The target is a peptidyl-prolyl cis-trans isomerase from Flavobacteriales, or possibly one domain of it. The site is a patchwork of loops and helices that mixes charged side chains, aromatic rings and exposed backbone. The binder is an antibody Fv. Nothing here is measured in the laboratory: all structures and binding effects are computational predictions.

Target sequence: MIRLLIVSIFLFTACKSKVVQYPVDYDKDEFMKFSQDRNKEILEEDNQLIKNYIDSTGVNYSKTNFGFWISNSAQYTETMAKGGDYVKYEYEVLDFDNNVVYSKKELGINDAILGKEDLPRGLHVTLQLIEKGDSATALYPSFLAFGGYGDRDRVGGNAPLIFKVKVLDIKKSAKQNPKN

Starting binder: VH: EVQLQQSGPELVQPGASVKISCKTSGYKFGSLTIHWVKQSHGKSLEWIGGIYASINLTSYKQSFKDKATLTVDKSSSTAYMELNSLTSEDSAVYYCATSSFFYWGQGTLVTVSA VL: DILLTQSPAILSVSPGERVSFSCRASQSVLVFTHWFQQRINGSPRLLIEYGGLQYSGIPSRFSGSGSGTDFTLTINSVESEDIADYYCQQEFGDFWTFGSGTKLEIK

The two are predicted to dock like this:
């Protein structure tokens, strides 16, 4: 029953894509400019929403070089995860009205080899900024969360989000080809 | 370790279609996005599109939207790319790669006879 | 699409020399640029992610820097095994693009 409903939803979703509508007849340079201007506008709106949120909470957040804010110092250490490492973590996702989108209980304990798992870009980086046993809250503009398409579930397109993340374990990758 | 094993080289005539396979192993197939990349001889890499294996959702570069069709078969952990209406401009090596381009297949040479 | 321009097309250096590869984006991509190595007849290999984060297991002679529109890959002391093509790639926009590539030759 449930699987048949999921298949029906896919068929309808595939026929009614929420992807950005591009002009039918455009030259490449005008298309690039149109897309660039739209992305810039979305980013500015997301950043303003995040700034207003930060001001309203009074909590100090560090702005990262990646274009999101995090509740810790955003300083890399040698004991933090890198791409290729195994990370065990748990997290919770909220919108900027503090409504829970995905609860920690629902998401459970997760693991990934960074770079193999299909993770939101913000989460991929955030897992590299938290020591084993520590937590942080990250504030993402939409392009660092689920982007223009959303997650095709609870998150619509262009949604900025709050991720509360705890890193439970880190296993450093064995060097496979140190000379290469 | 994740391995991406692509199907062998193809020699095809203009106007034909070809379907390239990319079999994955060593990781959760449903947690992957499979990207496809074209590399013409002596030229750079060009992203064609990607498919989210868990929900069979595709995204294409506009110039490939009418050229390529991406599919997956979850039961065999295999992604496919079909190229239609082949011309000599489609002769290239085609790669599959994982979500962050961390792992790549070995490439599939497609040669469209003149 | 966000255009990535790599220069020069060919770098020819002696073993042990320091070499730098340039990648320029048509608009800011923040730090969302990656560097790949492709040896002759090989698949691309990820070296540097997010402008400067060295990927696990990559030799320390490889480093990356930059943000915004200008990015640099550096090999501190070139070894013969570094003969390859080097590509930058951006993942900031909705469409991923690659640079034109730079071929490294060893004299």

Binder residues carry the prefix H: (heavy chain) or L: (light chain), and unprefixed residues belong to the target. Numbering runs sequentially along each chain and follows no antibody scheme. Each round mutates the template, the best design so far, and is compared with it.

## Round 1

H:Phe102 to Val is combined with L:Glu91 to Leu. In the starting design, the CDR-H3 phenylalanine rests on Gly115, and the CDR-L3 glutamate shares a backbone hydrogen bond with Arg121. With these mutations, the binder's predicted hold on the target loosens.

Both contacts survive, although the binder shifts. A smaller side chain over Gly115 or the loss of negative charge near Arg121 could be responsible. The starting design remains the template.

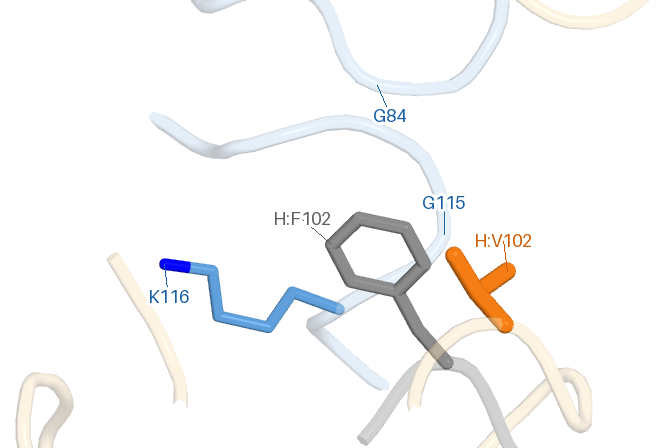
H:Phe102 to Val beside Gly84, Gly115 and Lys116, with the old side chain gray, the new one orange and target residues blue. Only one of the repeated predictions is pictured each time, with dashes for its possible hydrogen bonds; only those that persist from model to model count as bonds in the text.

## Round 2

L:Ser56 to Pro alters a CDR-L2 residue whose backbone hydrogen-bonds to the backbone of Gly83. Under this mutation, predicted binding is far worse.

No reliable docked arrangement emerges. Proline lacks an amide hydrogen and restricts the chain's shape, either of which could disrupt the pairing with Gly83. The mutation is dropped.

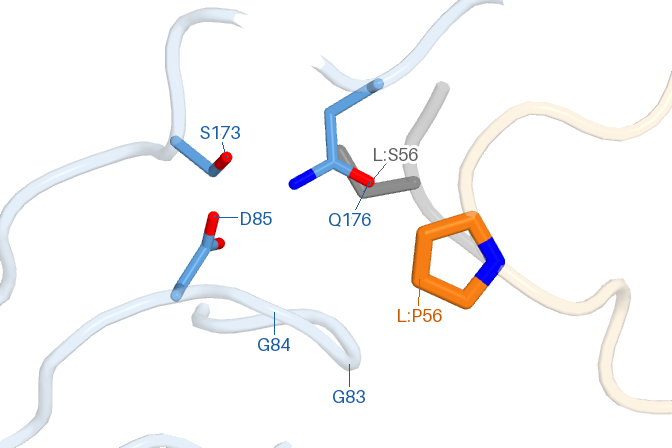
L:Ser56 to Pro near Gly83, Gly84 and Asp85.

## Round 3

H:Ser59 to Glu accompanies L:Val31 to Glu. The serine has no lasting target contact, while the valine, in CDR-L1, lies against Asn65 and Phe66. The double variant is predicted to bind the target far worse.

The complex cannot be modelled with confidence. Burying a carboxylate against Phe66 is a plausible cost, though the heavy-chain mutation may contribute. Neither is kept.

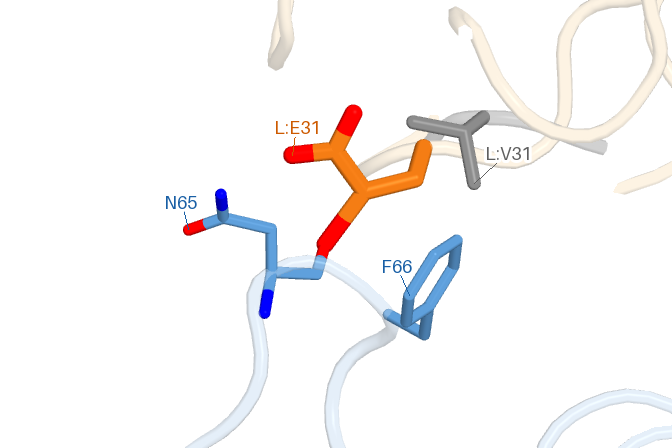
L:Val31 to Glu beside Asn65 and Phe66.

## Round 4

L:Leu53 to Asp and L:Tyr55 to Phe both fall in CDR-L2. The leucine contacts Phe66 and Tyr76, and the tyrosine covers Gly83 and Gly84. Computed binding after these mutations is sharply reduced.

The binder has no dependable placement. Aspartate is a poor partner for aromatic rings, making it the likelier cause, but the lost tyrosine hydroxyl is not tested separately. The template stands.

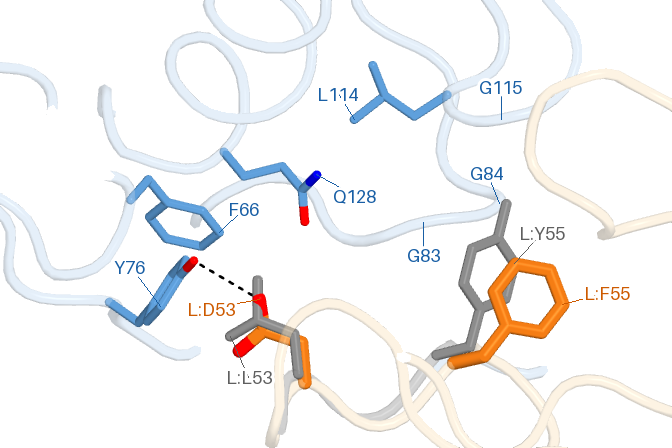
L:Leu53 to Asp and L:Tyr55 to Phe, with Phe66, Tyr76, Gly83 and Gly84.

## Round 5

Two changes are made: H:Phe102 to Tyr, at the Gly115 contact, and L:Ser56 to Asp, at the backbone bond to Gly83. The predicted outcome for binding is a steep decline.

The binding mode becomes uncertain. Aspartate may be repelled by nearby Asp85, or the added hydroxyl may fit badly near Gly115. Together with round 2, this suggests that L:56 suits a small, neutral residue with an ordinary backbone. Both mutations are discarded.

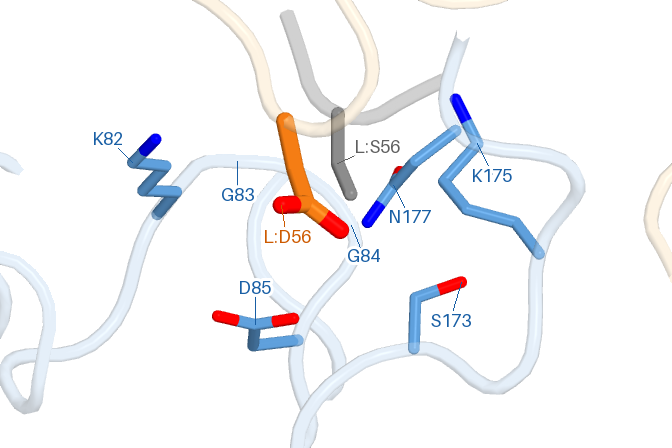
L:Ser56 to Asp near Lys82, Gly83 and Asp85.

## Round 6

H:Phe102 to Ile, made alone, replaces the ring that rests on Gly115. In the prediction, this mutation is a large loss for binding.

No trustworthy complex results, even though the position stays hydrophobic. Isoleucine, like the valine of round 1, branches right next to the backbone, which may distort CDR-H3 or prevent a close approach to Gly115. The template is unchanged.

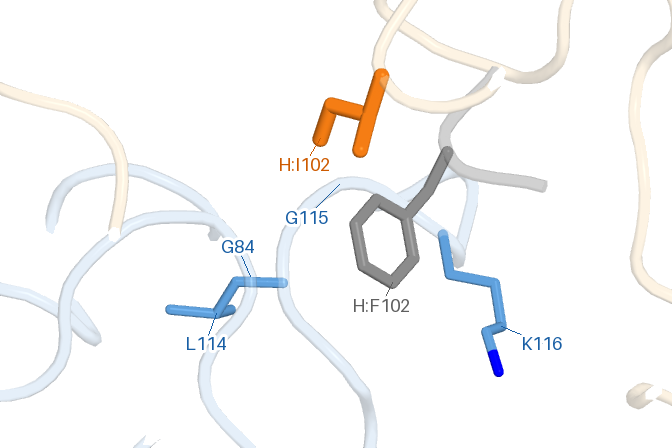
H:Phe102 to Ile beside Leu114, Gly115 and Lys116.

## Round 7

H:Gly50 to Thr and H:Ile55 to Leu lie in CDR-H2. The glycine makes no steady contact, and the isoleucine only grazes Phe10. With this pair, the modelled hold on the target tightens.

The binder repositions, bringing H:Leu55 against Asp151 and Arg152, H:Leu57 against Tyr149, and H:Gln62 against Asp29. It gives up the bonds from H:Tyr27 and H:Lys28 to Glu117 and the contact of L:Leu30 with Phe143. Engaging the Tyr149 loop probably outweighs these losses. H:Thr50 stays off the target but could shape CDR-H2, so credit belongs to the pair. This variant becomes the template.

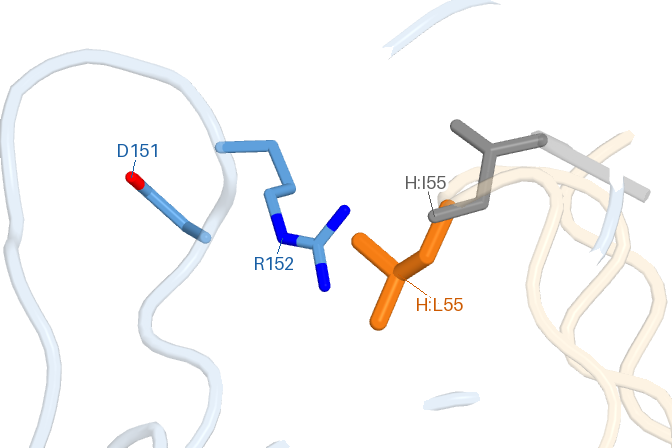
H:Ile55 to Leu beside Asp151 and Arg152, with the old binder superposed on the new pose.

## Round 8

H:Lys28 to Gly is paired with H:Leu57 to Met. The lysine forms a salt bridge with Asp111, and the leucine touches Val24 and Tyr149. Under these mutations, predicted binding is essentially unaffected.

The glycine makes no stable contact, and the methionine keeps Tyr149 but not Val24. The salt bridge appears dispensable, unless the mutations offset each other. The round 7 template is retained.

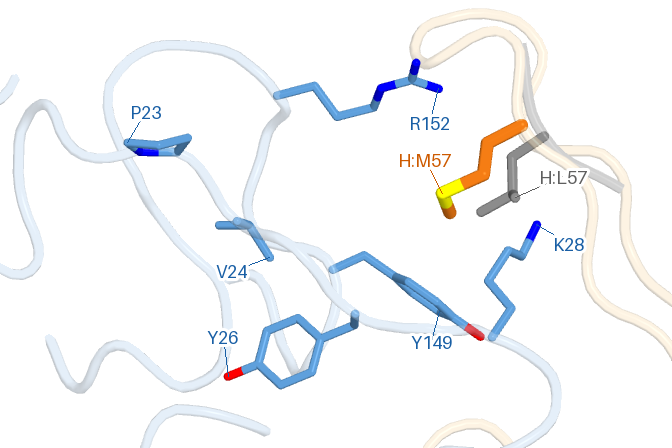
H:Leu57 to Met near Val24, Tyr26 and Tyr149.

## Round 9

H:Ser99 to Leu comes with L:Tyr50 to Phe. The serine sits at the fringe of Glu117 and Asp118, while the tyrosine leans on Phe66 and Val125. This variant is expected to bind the target much worse.

H:Leu99 meets Lys116, Glu117 and Asp118, and L:Phe50 keeps the old partners while adding His124. However, the binder shifts, H:Ser100 loses its hydrogen bond and packing with Gly115, and H:Gln62 leaves Asp29. A bulky nonpolar group among charged residues may displace CDR-H3, although the missing hydroxyl could also matter. Neither mutation is kept.

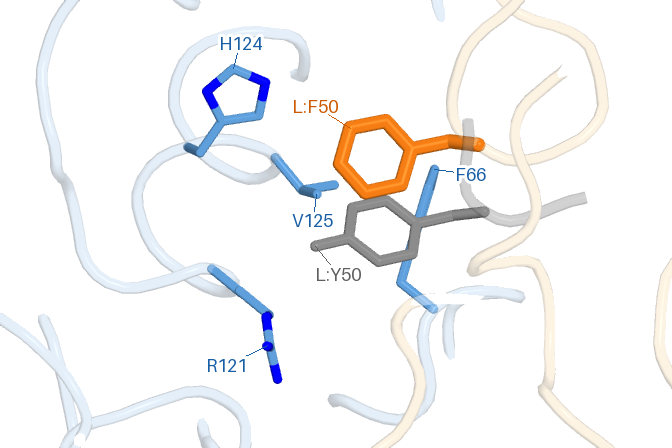
L:Tyr50 to Phe among Phe66, Arg121, His124 and Val125.

## Round 10

H:Tyr52 to Ser shrinks a CDR-H2 residue that has no persistent target contact. Predicted binding after this mutation is reduced.

The serine also stays clear of the target, yet the binder moves. H:Tyr27 regains Ile113 and Glu117, while the contacts of H:Leu55 with Arg152, H:Leu57 with Tyr149 and H:Gln62 with Asp29 disappear. This partly reverses round 7 and suggests that the ring supports CDR-H2. The tyrosine stays.

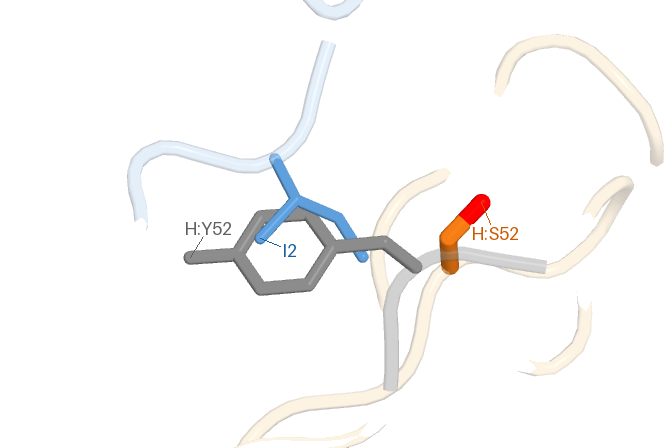
H:Tyr52 to Ser with target Ile2, the old binder superposed on the new pose.

## Round 11

The mutations are H:Ser31 to Ala and L:Gly93 to Ile. The serine brushes Asp118, and the glycine skims Met32, Asn39 and Phe143. The computed outcome for binding is no appreciable change.

The alanine loses touch with the target, and the isoleucine settles against Asn39. As the binder shifts, L:Phe32 gains Phe66, but H:Phe102 leaves Gly84 and Gly115, and H:Gln62 leaves Asp29. Gains and losses seem to cancel, and the template is retained.

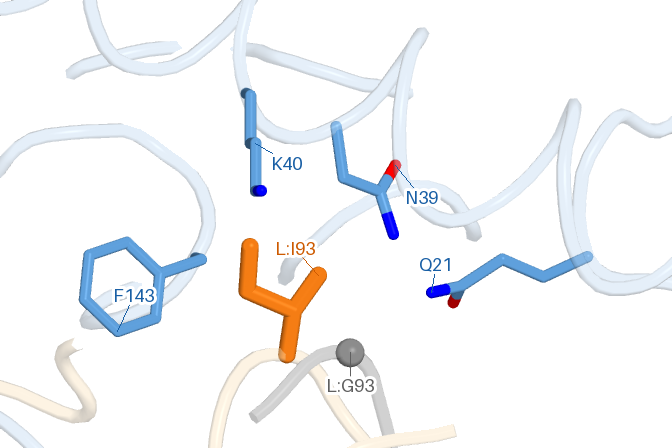
L:Gly93 to Ile near Asn39, Lys40 and Phe143.

## Round 12

H:Leu32 to Arg changes a CDR-H1 residue with no regular target contact in the template. As modelled, this mutation is a gain for binding.

The arginine forms a salt bridge with Glu117 and lies against Asp118. H:Thr33 adds a backbone hydrogen bond to Asp118, L:Tyr55 reaches Gly115, and L:Phe92 reaches Leu43. A long, positive side chain probably complements this acidic pair as leucine cannot. The variant becomes the template.

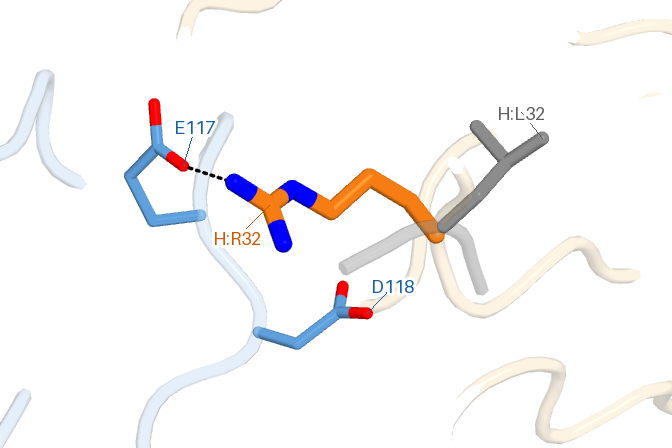
H:Leu32 to Arg beside Glu117 and Asp118.

## Round 13

H:Thr98 to Lys is combined with L:Phe92 to Ile. The threonine hardly reaches Gly115, whereas the phenylalanine sits against Asn39, Leu43 and Phe143. With these mutations, the predicted hold on the target weakens.

The isoleucine keeps none of those contacts, and the lysine only grazes Gly115 and Lys116. H:Ser100 and L:Tyr55 both lose Gly115, though L:Gln54 gains a hydrogen bond to Lys82. Lost aromatic packing and a disturbed Gly115 contact are both plausible causes. The pair is discarded.

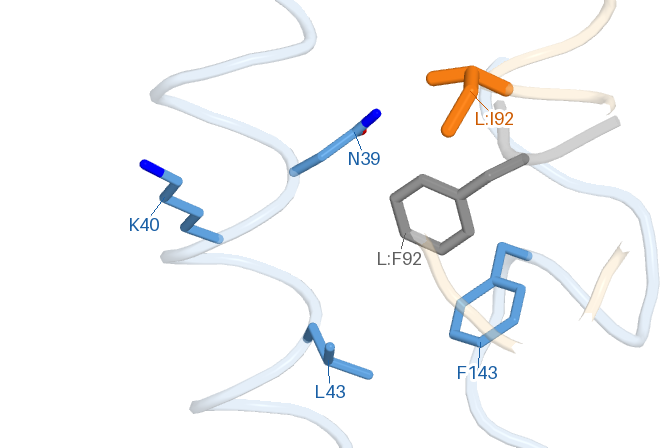
L:Phe92 to Ile near Asn39, Leu43 and Phe143.

## Round 14

H:Tyr103 to Thr removes a CDR-H3 ring that lies along Lys116. Under this mutation, computed binding is about the same.

The threonine scarcely reaches Lys116, and H:Gly26 loses its backbone hydrogen bond to that residue. In the shifted complex, H:Phe102 contacts Lys116, H:Gln62 meets Lys28 and L:Gln27 hydrogen-bonds to Gln36, which may compensate. The round 12 template stands.

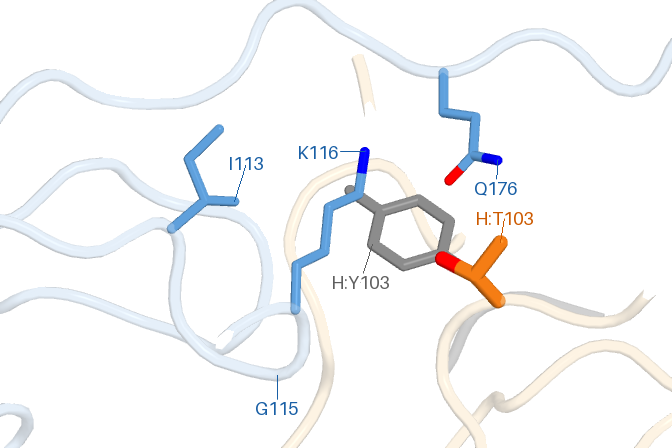
H:Tyr103 to Thr near Ile113, Gly115 and Lys116.

## Round 15

H:Ser100 to Lys accompanies L:Tyr50 to Trp. The serine rests on Gly115 and hydrogen-bonds to its backbone, while the tyrosine contacts Phe66 and Val125. The variant is predicted to bind the target worse.

The lysine turns to His124 and the backbone of Leu119, and the tryptophan adds Arg121 and Leu144. Meanwhile, L:Tyr55 loses Gly115, H:Phe102 loses Gly84 and L:Phe92 loses Asn39. The larger residues may gain contacts at the expense of the surrounding fit. Neither is carried forward.

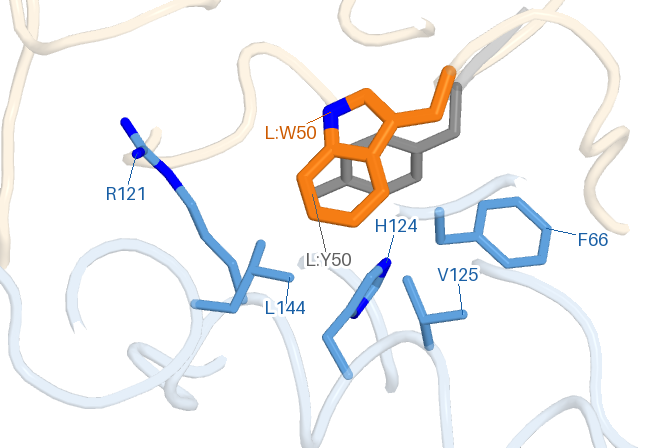
L:Tyr50 to Trp among Phe66, Arg121, Val125 and Leu144.

## Round 16

H:Ser100 to Arg is paired with H:Phe102 to Leu. The serine touches Gly115 and hydrogen-bonds to its backbone, and the phenylalanine spans Gly84 and Gly115. Predicted binding after these mutations is improved.

Both new residues lie against Gly115, which the lysine of round 15 does not. Leucine also branches farther from the backbone than valine or isoleucine, which may explain its tolerance. Still, the hydrogen bond and the Gly84 contact are gone, L:Glu49 no longer packs against His124, and H:Arg100 approaches the like-charged Arg121. The contacts do not readily explain the gain, and neither mutation can be credited alone. The pair is kept.

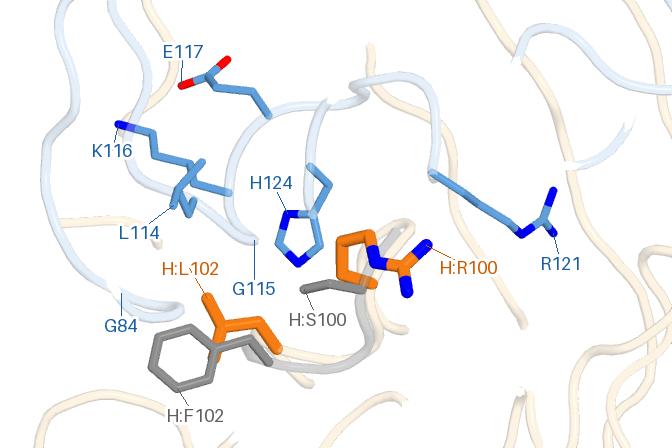
H:Ser100 to Arg and H:Phe102 to Leu, with Gly84, Gly115, Arg121 and His124.

## The resulting design

The round 16 variant is the best overall. It carries H:Leu32 to Arg, H:Gly50 to Thr, H:Ile55 to Leu, H:Ser100 to Arg and H:Phe102 to Leu, with the light chain unchanged. Its interface is confidently modelled, and its predicted binding is far better than that of the starting design.

Final binder: VH: EVQLQQSGPELVQPGASVKISCKTSGYKFGSRTIHWVKQSHGKSLEWIGTIYASLNLTSYKQSFKDKATLTVDKSSSTAYMELNSLTSEDSAVYYCATSRFLYWGQGTLVTVSA VL: DILLTQSPAILSVSPGERVSFSCRASQSVLVFTHWFQQRINGSPRLLIEYGGLQYSGIPSRFSGSGSGTDFTLTINSVESEDIADYYCQQEFGDFWTFGSGTKLEIK

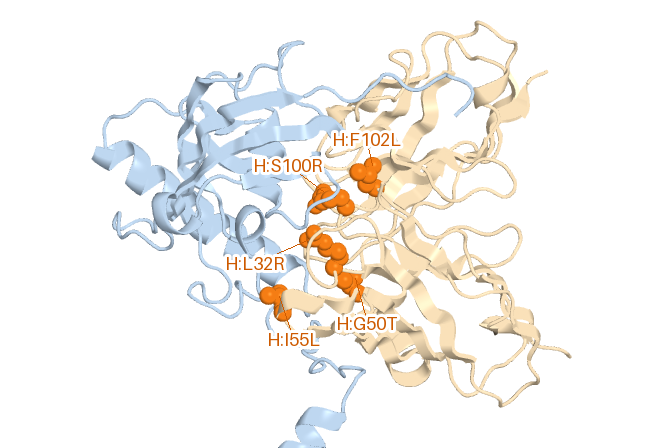
The final complex, with the target pale blue, the binder pale orange and the side chains that differ from the start as orange spheres.

## What the target wants

The predictions favor close coverage of the loop from Gly115 to Asp118: arginine at H:32 for Glu117, small polar residues at H:33 and H:99 for Asp118, and H:Arg100 with H:Leu102 over Gly115. They also favor nonpolar side chains at H:55 and H:57 against the loop from Tyr149 to Arg152, apparently supported by H:Tyr52.

On the light chain, the favored designs keep L:Val31, L:Tyr50 and L:Leu53 around Phe66, L:Phe92 against Leu43 and Phe143, and L:Tyr55 and L:Ser56 at Gly83. L:Glu91 and L:Asp94 supply negative charge for Arg121.

The clearest things to avoid are proline at L:56, isoleucine at H:102 and a small residue such as serine at H:52. On the weaker evidence of paired mutations, the predictions also disfavor acidic residues facing Phe66 or Asp85, bulk at H:98 or H:99, and replacement of L:Tyr50 or L:Phe92.